The nanobody covers a helix near the C-terminus of its target, together with a neighbouring patch of loop and strand that carries aromatic and arginine side chains. The target is the twin-arginine translocation pathway signal protein from Qipengyuania flava.

Target sequence: MPTLAETAEFKVMPLGPELVEVDYAAYMSSIDHLQATFTRSTRWPHADITAADAMQDMVNEEARFAKRESFAFAVLTSDGSRERGCIYVYPSSVEGYDAVVTLWVTKAEYDAGFDAQLYEWTQQWLAAEWPFESVAYPGRAIEWARWDARVALSHEAGTASQ

Starting nanobody: QVQLVESGGGLVQAGGSLRLSCAASGYIDDDFIGGWFRQAPGKEREGVAAMYSGSGVALYADSVKGRFTISRDKGKNTVYLQMDSLKPEDTATYYCAAFEVDGTHVTLAQWGQGTQVTVSS

The predicted pose of the binder on its target:
Amino acid sequence: MPTLAETAEFKVMPLGPELVEVDYAAYMSSIDHLQATFTRSTRWPHADITAADAMQDMVNEEARFAKRESFAFAVLTSDGSRERGCIYVYPSSVEGYDAVVTLWVTKAEYDAGFDAQLYEWTQQWLAAEWPFESVAYPGRAIEWARWDARVALSHEAGTASQ
Amino acid sequence: QVQLVESGGGLVQAGGSLRLSCAASGYIDDDFIGGWFRQAPGKEREGVAAMYSGSGVALYADSVKGRFTISRDKGKNTVYLQMDSLKPEDTATYYCAAFEVDGTHVTLAQWGQGTQVTVSS
Repeated sequence: MPTLAETAEFKVMPLGPELVEVDYAAYMSSIDHLQATFTRSTRWPHADITAADAMQDMVNEEARFAKRESFAFAVLTSDGSRERGCIYVYPSSVEGYDAVVTLWVTKAEYDAGFDAQLYEWTQQWLAAEWPFESVAYPGRAIEWARWDARVALSHEAGTASQ
Repeated sequence: QVQLVESGGGLVQAGGSLRLSCAASGYIDDDFIGGWFRQAPGKEREGVAAMYSGSGVALYADSVKGRFTISRDKGKNTVYLQMDSLKPEDTATYYCAAFEVDGTHVTLAQWGQGTQVTVSS
């Protein structure tokens, strides 16, 4: 699995505690945008997220990355000073796909056209550097509502006792 | 906390119809997915139908396509499963489920208690 990628315009590296401030600033700048286009939910991001919440999320992302359970990346400016967005790569629970890739950019970066650029780059990066053959891009190639219904329908009974 | 209560199960002859209801007591918003699952004796629980609360997009297991329809009444906070052209192999305990959508995750929020459907030949 790749752990760093660079272009002339941005740098991609794993999310972790050292990036908590730039990550927090990025999503807190884009609450309405991300709720509408990425999470489709008011549960994240929201105005009441605390510094402790943000740090816990970074610790969790780092732990999942280390266990190879899921891979979250920051997309930073080339000098690393600001986060432009995130890319998430994880195994698919939906038949027909090896992996799922989701991504977001800040509202400002979206308005500047970076979302389309990052999506195209991410597809090339997945094809070149990752071992997956069939990759789903929900919210891009597949509508969110249809994807989410597939995930729900695929739910296994053994995970539901709680 | 969401609680789900199924109703509408029963005994019916092959070729008949039933309508299952799943009433939610608690808050359900547009970022939930309602689902129906079933479990026959000695078999694993399987997904039957799912529908996104907001858009109404619905998907079905291949074994029930064209015979079953999932729908929602937002005013009554209720999800339905219309089951037509029932077959003996549809005999099972039917469970409704609610799933929360939170970013890239679709997480089970609650199961219903189950309602028995028995289709006689």

Nothing here is measured in a lab: the structures are computed, and every effect is judged from the modelled interface. Residues are numbered sequentially along each chain, not by an antibody scheme. Each mutant makes replacements in the incumbent, the best binder so far, and is compared with it.

## Mutant 1

With tyrosine in place of Phe32 and serine in place of Tyr52, predicted affinity increases. In CDR1, position 32 gives up a faint contact with target Arg43. In CDR2, Tyr52 rests on target Ala145 and Asp148, whereas serine only grazes Ala145. A small residue may sit more easily against the helix, but the contacts do not explain the gain. Both replacements carry forward.

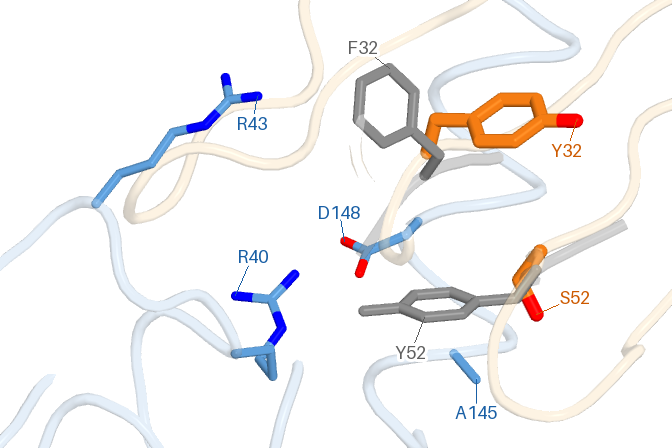
Serine in place of Tyr52 and tyrosine in place of Phe32, with old side chains gray, new ones orange, and target Arg40, Arg43, Ala145 and Asp148 blue. In every panel, a dashed line is a polar contact in that particular model; the discussion ignores those that don't recur across predictions.

## Mutant 2

Leucine in place of Asp29, phenylalanine in place of Gly103 and histidine in place of Leu108 decrease predicted affinity. The new CDR3 phenylalanine meets target Phe38, Thr39, Trp44 and Tyr88, but the binder shifts. Position 29 loses its salt bridge to target Arg43 and position 108 its packing against target His155, losses that may outweigh the added contacts.

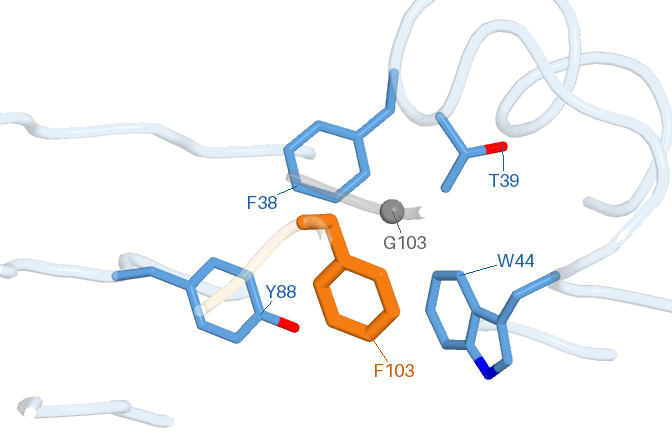
Phenylalanine in place of Gly103, with target Phe38, Thr39, Trp44 and Tyr88.

## Mutant 3

CDR3 takes tyrosine in place of Phe99, glutamine in place of Glu100 and alanine in place of Gly103, and predicted affinity decreases sharply. Tyr99 adds a hydrogen bond to the backbone of target Ala152. However, the salt bridge from position 100 to target Arg43 and the backbone hydrogen bond from 103 to target Arg40 disappear. Binder Glu44 also comes near target Glu156, possibly adding repulsion.

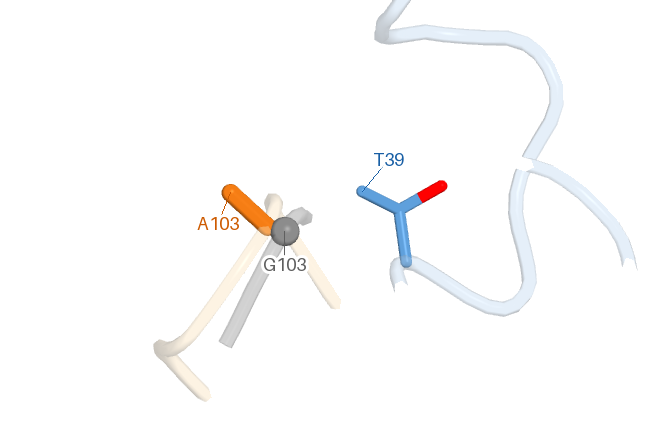
Alanine in place of Gly103, with target Thr39.

## Mutant 4

Valine in place of Ile33, tyrosine in place of Leu59 and tyrosine in place of Leu108 bring a large decrease in predicted affinity. The original side chains all lie along the target helix: 33 on Asp148 and Ala152, 59 on Ala149 and Arg150, and 108 on His155. The tyrosines may fit poorly there, but the mutant cannot be placed reliably, so the cause stays open.

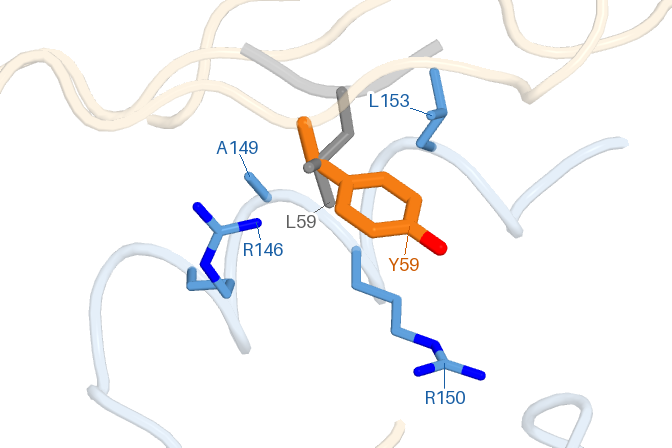
Tyrosine in place of Leu59, with target Arg146, Ala149, Arg150 and Leu153.

## Mutant 5

Glutamate in place of Asp31, valine in place of Thr104 and isoleucine in place of Val106 leave predicted affinity about the same. Glu31 sits more firmly against target Ser41. Val104 keeps target Phe38 and Tyr90 but loses Thr102, while Ile106 keeps target Asp148 and Val151 but loses Ala152. The hydroxyl at binder position 104 appears dispensable.

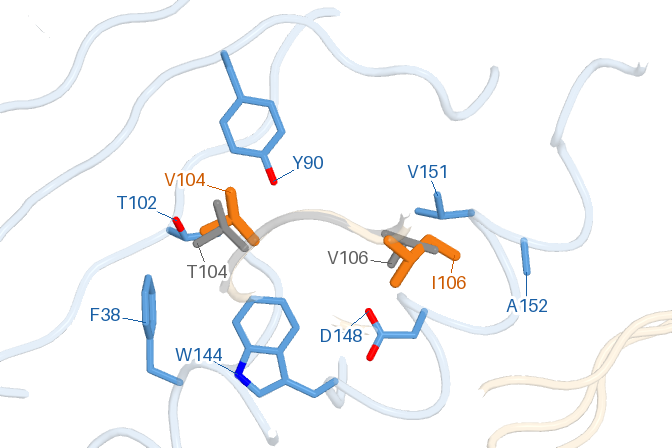
Valine in place of Thr104 and isoleucine in place of Val106, with target residues including Phe38, Tyr90, Asp148 and Val151.

## Mutant 6

With methionine in place of Leu59 and lysine in place of Gly103, predicted affinity holds roughly steady. Methionine covers target Ala149 and Arg150 as leucine does. Lysine keeps the backbone bond to target Arg40, lies against target Thr39 and Trp44, and forms a salt bridge with target Asp57. The cost of desolvating and ordering a lysine may cancel these additions.

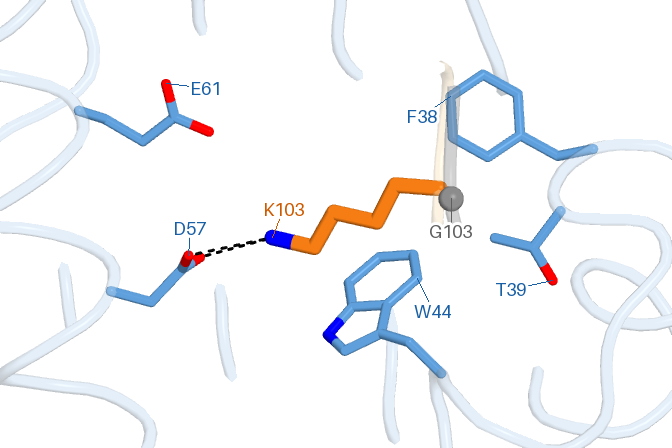
Lysine in place of Gly103, with target Phe38, Thr39, Trp44, Asp57 and Glu61.

## Mutant 7

This mutant has isoleucine in place of Val57, leucine in place of Asp102 and threonine in place of Val106. Predicted affinity decreases greatly, and no dependable arrangement of the complex emerges. In the incumbent, Val57 covers target Ala145 and Arg146, Asp102 brushes target Arg43, and Val106 covers target Asp148, Val151 and Ala152. A hydroxyl on that last, partly nonpolar patch is one possible liability.

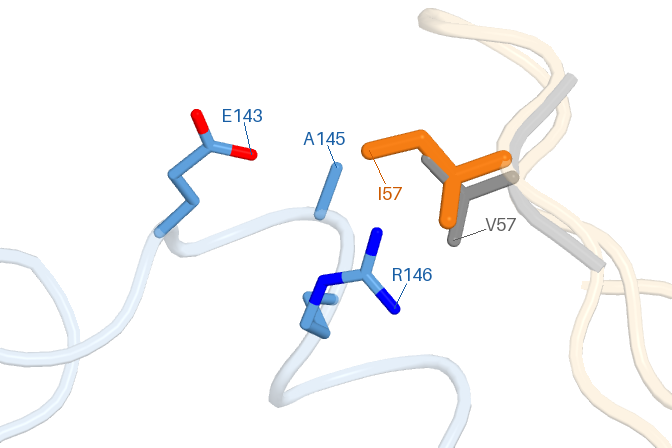
Isoleucine in place of Val57, with target Glu143, Ala145 and Arg146.

## Mutant 8

With threonine in place of Val57, leucine in place of Val106 and phenylalanine in place of Leu108, predicted affinity decreases. All three positions keep their partners on the helix, although binder Val101 loses target Asp148. The contacts explain little, and side-chain shape or polarity may matter more.

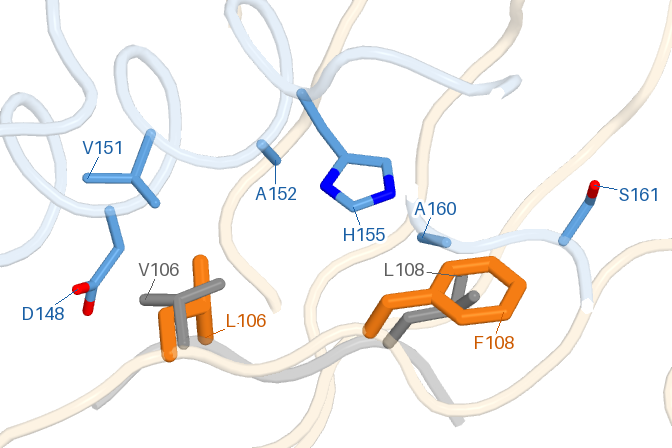
Leucine in place of Val106 and phenylalanine in place of Leu108, with target residues including Asp148, Val151, Ala152 and His155.

## Mutant 9

Serine in place of Asp29 and tyrosine in place of Ser52 decrease predicted affinity. The restored tyrosine regains target Ala145 and Asp148, while Ser29 cannot keep the salt bridge to target Arg43. Either replacement could be responsible, since this mutant both removes a charge pair and undoes part of mutant 1.

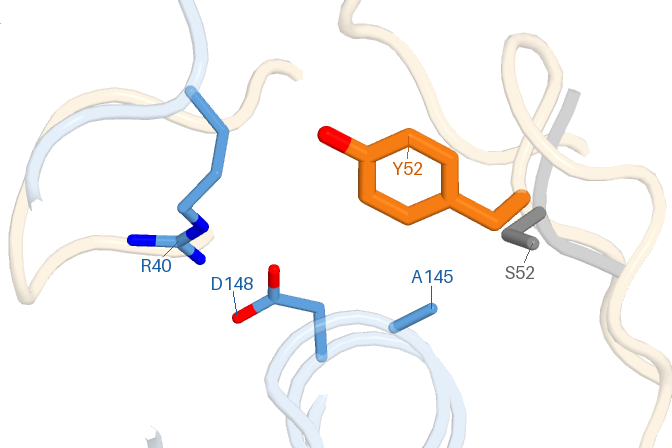
Tyrosine in place of Ser52, with target Arg40, Ala145 and Asp148.

## Mutant 10

Glutamine in place of Ser55, phenylalanine in place of Glu100 and glutamine in place of Asp102 make little difference to predicted affinity. Position 55 loses a marginal contact with target Ala145, and 102 still just skims target Arg43. Phe100 lies against that arginine without a salt bridge, suggesting that the bridge is dispensable or that a ring compensates for it.

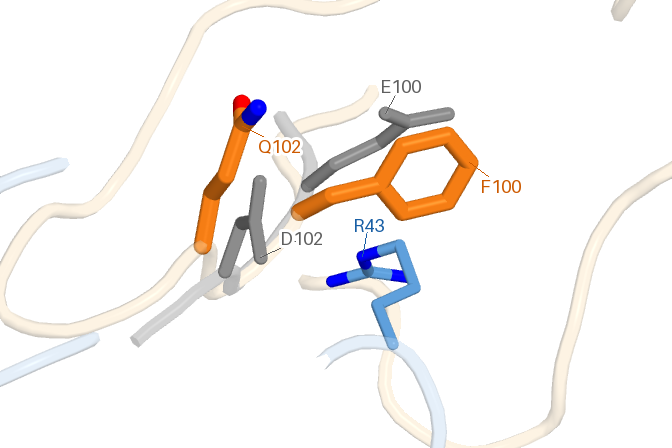
Phenylalanine in place of Glu100 and glutamine in place of Asp102, with target Arg43.

## Mutant 11

The binder takes glutamate in place of Asp31, phenylalanine in place of Leu59 and glutamate in place of Asp102, and predicted affinity decreases. Glu31 gains a hydrogen bond to the backbone of target Thr42, and Glu102 a salt bridge to target Arg43. Phe59 trades target Ala149 for Leu153, and binder Thr104 stops packing against target Tyr90. The new polar contacts may not repay the altered packing.

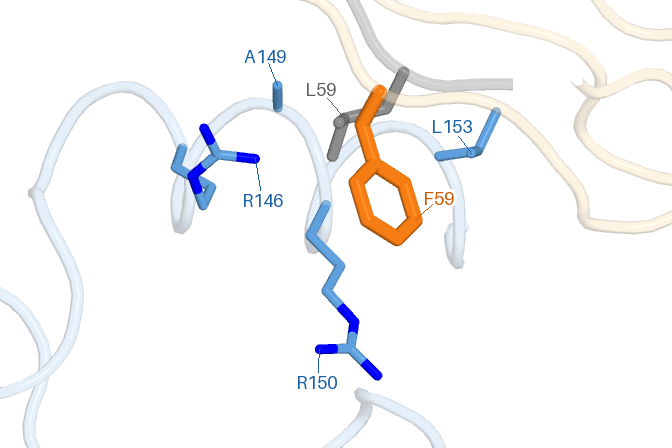
Phenylalanine in place of Leu59, with target Arg146, Ala149, Arg150 and Leu153.

## Mutant 12

Leucine in place of Asp29, valine in place of His105 and histidine in place of Leu108 give a decrease in predicted affinity. As in mutant 2, position 29 lets go of target Arg43 and 108 of target His155, plausibly a shared cause. Val105 gains only a glancing contact with target Val151, while binder Val106 loses both that residue and target Asp148.

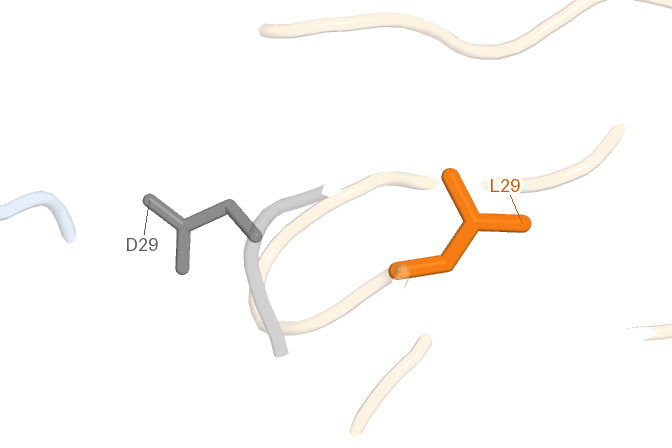
Leucine in place of Asp29, with the old binder overlaid on the new pose and no target residue near enough to draw.

## Mutant 13

With proline in place of Ile33, glutamate in place of Leu59 and isoleucine in place of Val106, predicted affinity is essentially unchanged. Glu59 forms salt bridges with target Arg146 and Arg150, a turn apart on the helix. Pro33 loses target Asp148 and Ala152, and Ile106 also leaves that alanine, so the gains and losses may balance.

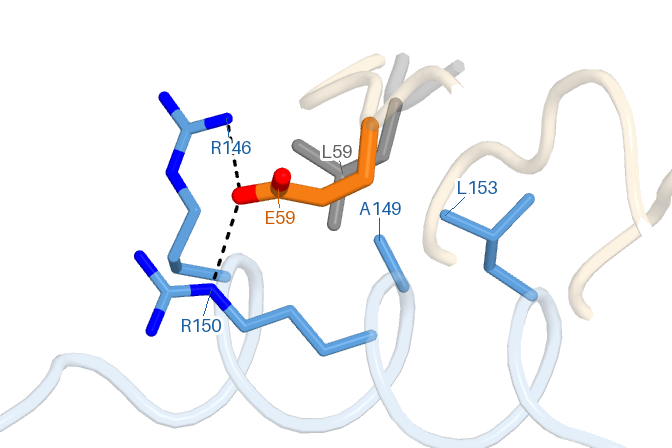
Glutamate in place of Leu59, with target Arg146, Ala149, Arg150 and Leu153.

## Mutant 14

Phenylalanine in place of Leu59 and tyrosine in place of Glu100 keep predicted affinity about level. Here Phe59 retains target Ala149 and Arg150 while adding Leu153. Tyr100 stays against target Arg43 without the salt bridge, and binder Asp31 forms one instead, perhaps compensating.

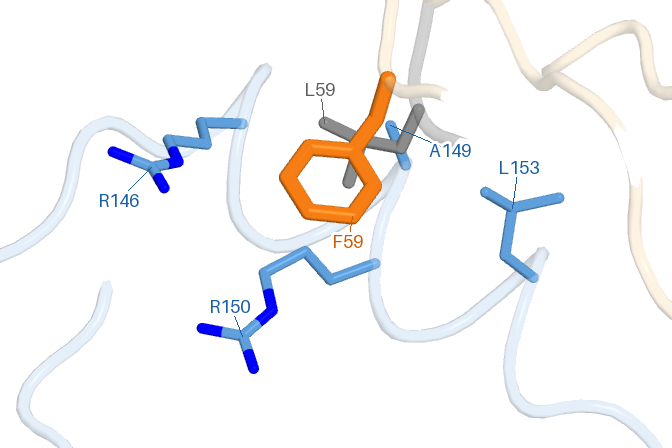
Phenylalanine in place of Leu59, shown with target Arg146, Ala149, Arg150 and Leu153.

## Mutant 15

Given valine in place of Ser55, glutamate in place of Val57 and tryptophan in place of Val101, predicted affinity decreases steeply. The incumbent has small residues here, with 55 and 57 by target Ala145 and 101 on target Asp148. Added charge or bulk may disrupt that fit, but the modelled complex is too uncertain to tell.

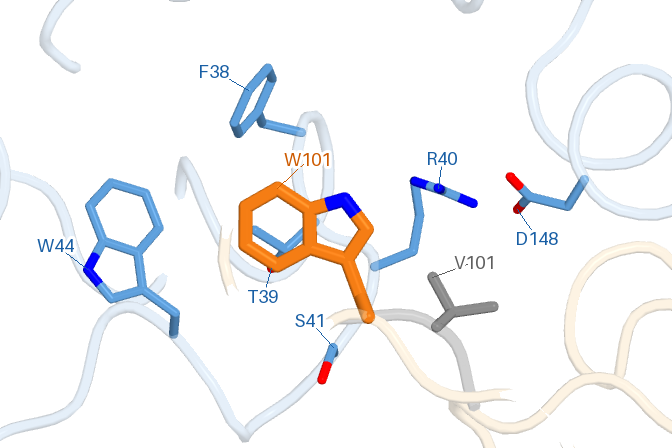
Tryptophan in place of Val101, with target residues including Phe38, Arg40, Trp44 and Asp148.

## Mutant 16

Lysine in place of Ile33 and histidine in place of Ser55 decrease predicted affinity by a wide margin. His55 makes fuller contact with target Ala145, but Lys33 loses target Asp148 and Ala152, and binder Phe99 loses target His155. Proline gives up the same contacts at 33 in mutant 13 with no net penalty, so lysine's charge or length, or the histidine, may be the problem.

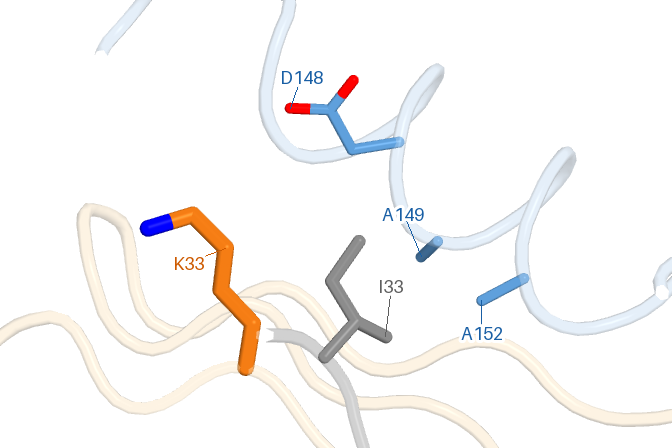
Lysine in place of Ile33, with target Asp148, Ala149 and Ala152.

## Mutant 17

With leucine in place of Ile33, glutamate in place of Leu59 and glycine in place of Val101, predicted affinity decreases. Glu59 again pairs with target Arg146 and Arg150. Leu33 loses target Ala152, and Gly101 exchanges packing against target Asp148 for a backbone hydrogen bond to target Arg43. Poorer packing or a more flexible CDR3 may outweigh the salt bridges.

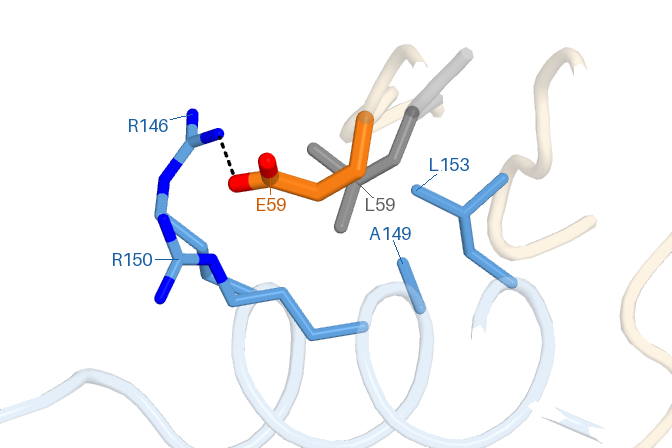
Glutamate in place of Leu59, shown with target Arg146, Ala149, Arg150 and Leu153.

## Mutant 18

Valine in place of Ile33, phenylalanine in place of Gly103 and lysine in place of Thr107 greatly increase predicted affinity. Where glycine offers only a backbone bond to target Arg40, Phe103 nestles against target Phe38, Thr39, Trp44 and Tyr88. Binder Thr104 now bonds to that arginine and trades target Tyr90 for Trp144. Val33 keeps target Ala152 but not Asp148, and position 107 has no lasting contact before or after.

Aromatic packing is the likeliest source of the gain, though no mutant isolates it. The same ring accompanies a decrease in mutant 2, which lacks binder Asp29 and Leu108. All three replacements carry forward.

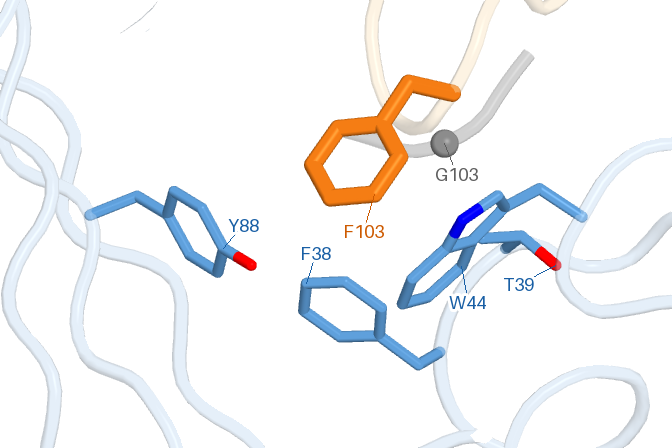
Phenylalanine in place of Gly103, shown with target Phe38, Thr39, Trp44 and Tyr88.

## The resulting design

Mutant 18 is the best overall, with a confidently modelled interface and far higher predicted affinity than the start. It carries Tyr32, Val33, Ser52, Phe103 and Lys107.

Final nanobody: QVQLVESGGGLVQAGGSLRLSCAASGYIDDDYVGGWFRQAPGKEREGVAAMSSGSGVALYADSVKGRFTISRDKGKNTVYLQMDSLKPEDTATYYCAAFEVDFTHVKLAQWGQGTQVTVSS

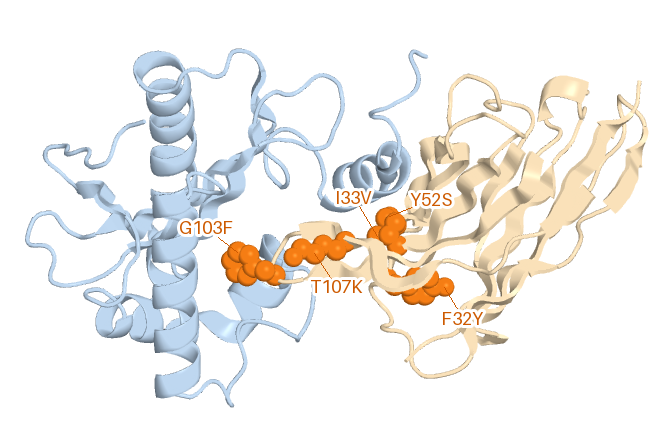
The whole final complex, with the target pale blue, the binder pale orange and side chains that differ from the start as orange spheres.

Along the target helix, the predictions favor compact nonpolar side chains, as in binder Val33, Ala50, Val57, Val106 and Leu108, with a small residue at 52. Binder Phe37, Phe99 and Trp111 gather around target His155. Beside the helix, the favored combination is phenylalanine at 103 against target Phe38, Trp44 and Tyr88, and aspartate at 29 paired with target Arg43. Binder positions 59 and 100 accept several chemistries without a clear gain.

The predictions disfavor designs that replace binder Asp29, Val57, Val101 or Leu108, or put lysine at 33, although each of these is tested only alongside other replacements. No mutant that adds a salt bridge increases predicted affinity. What the predictions favor most is filling the target's aromatic patch while keeping the close fit along its helix.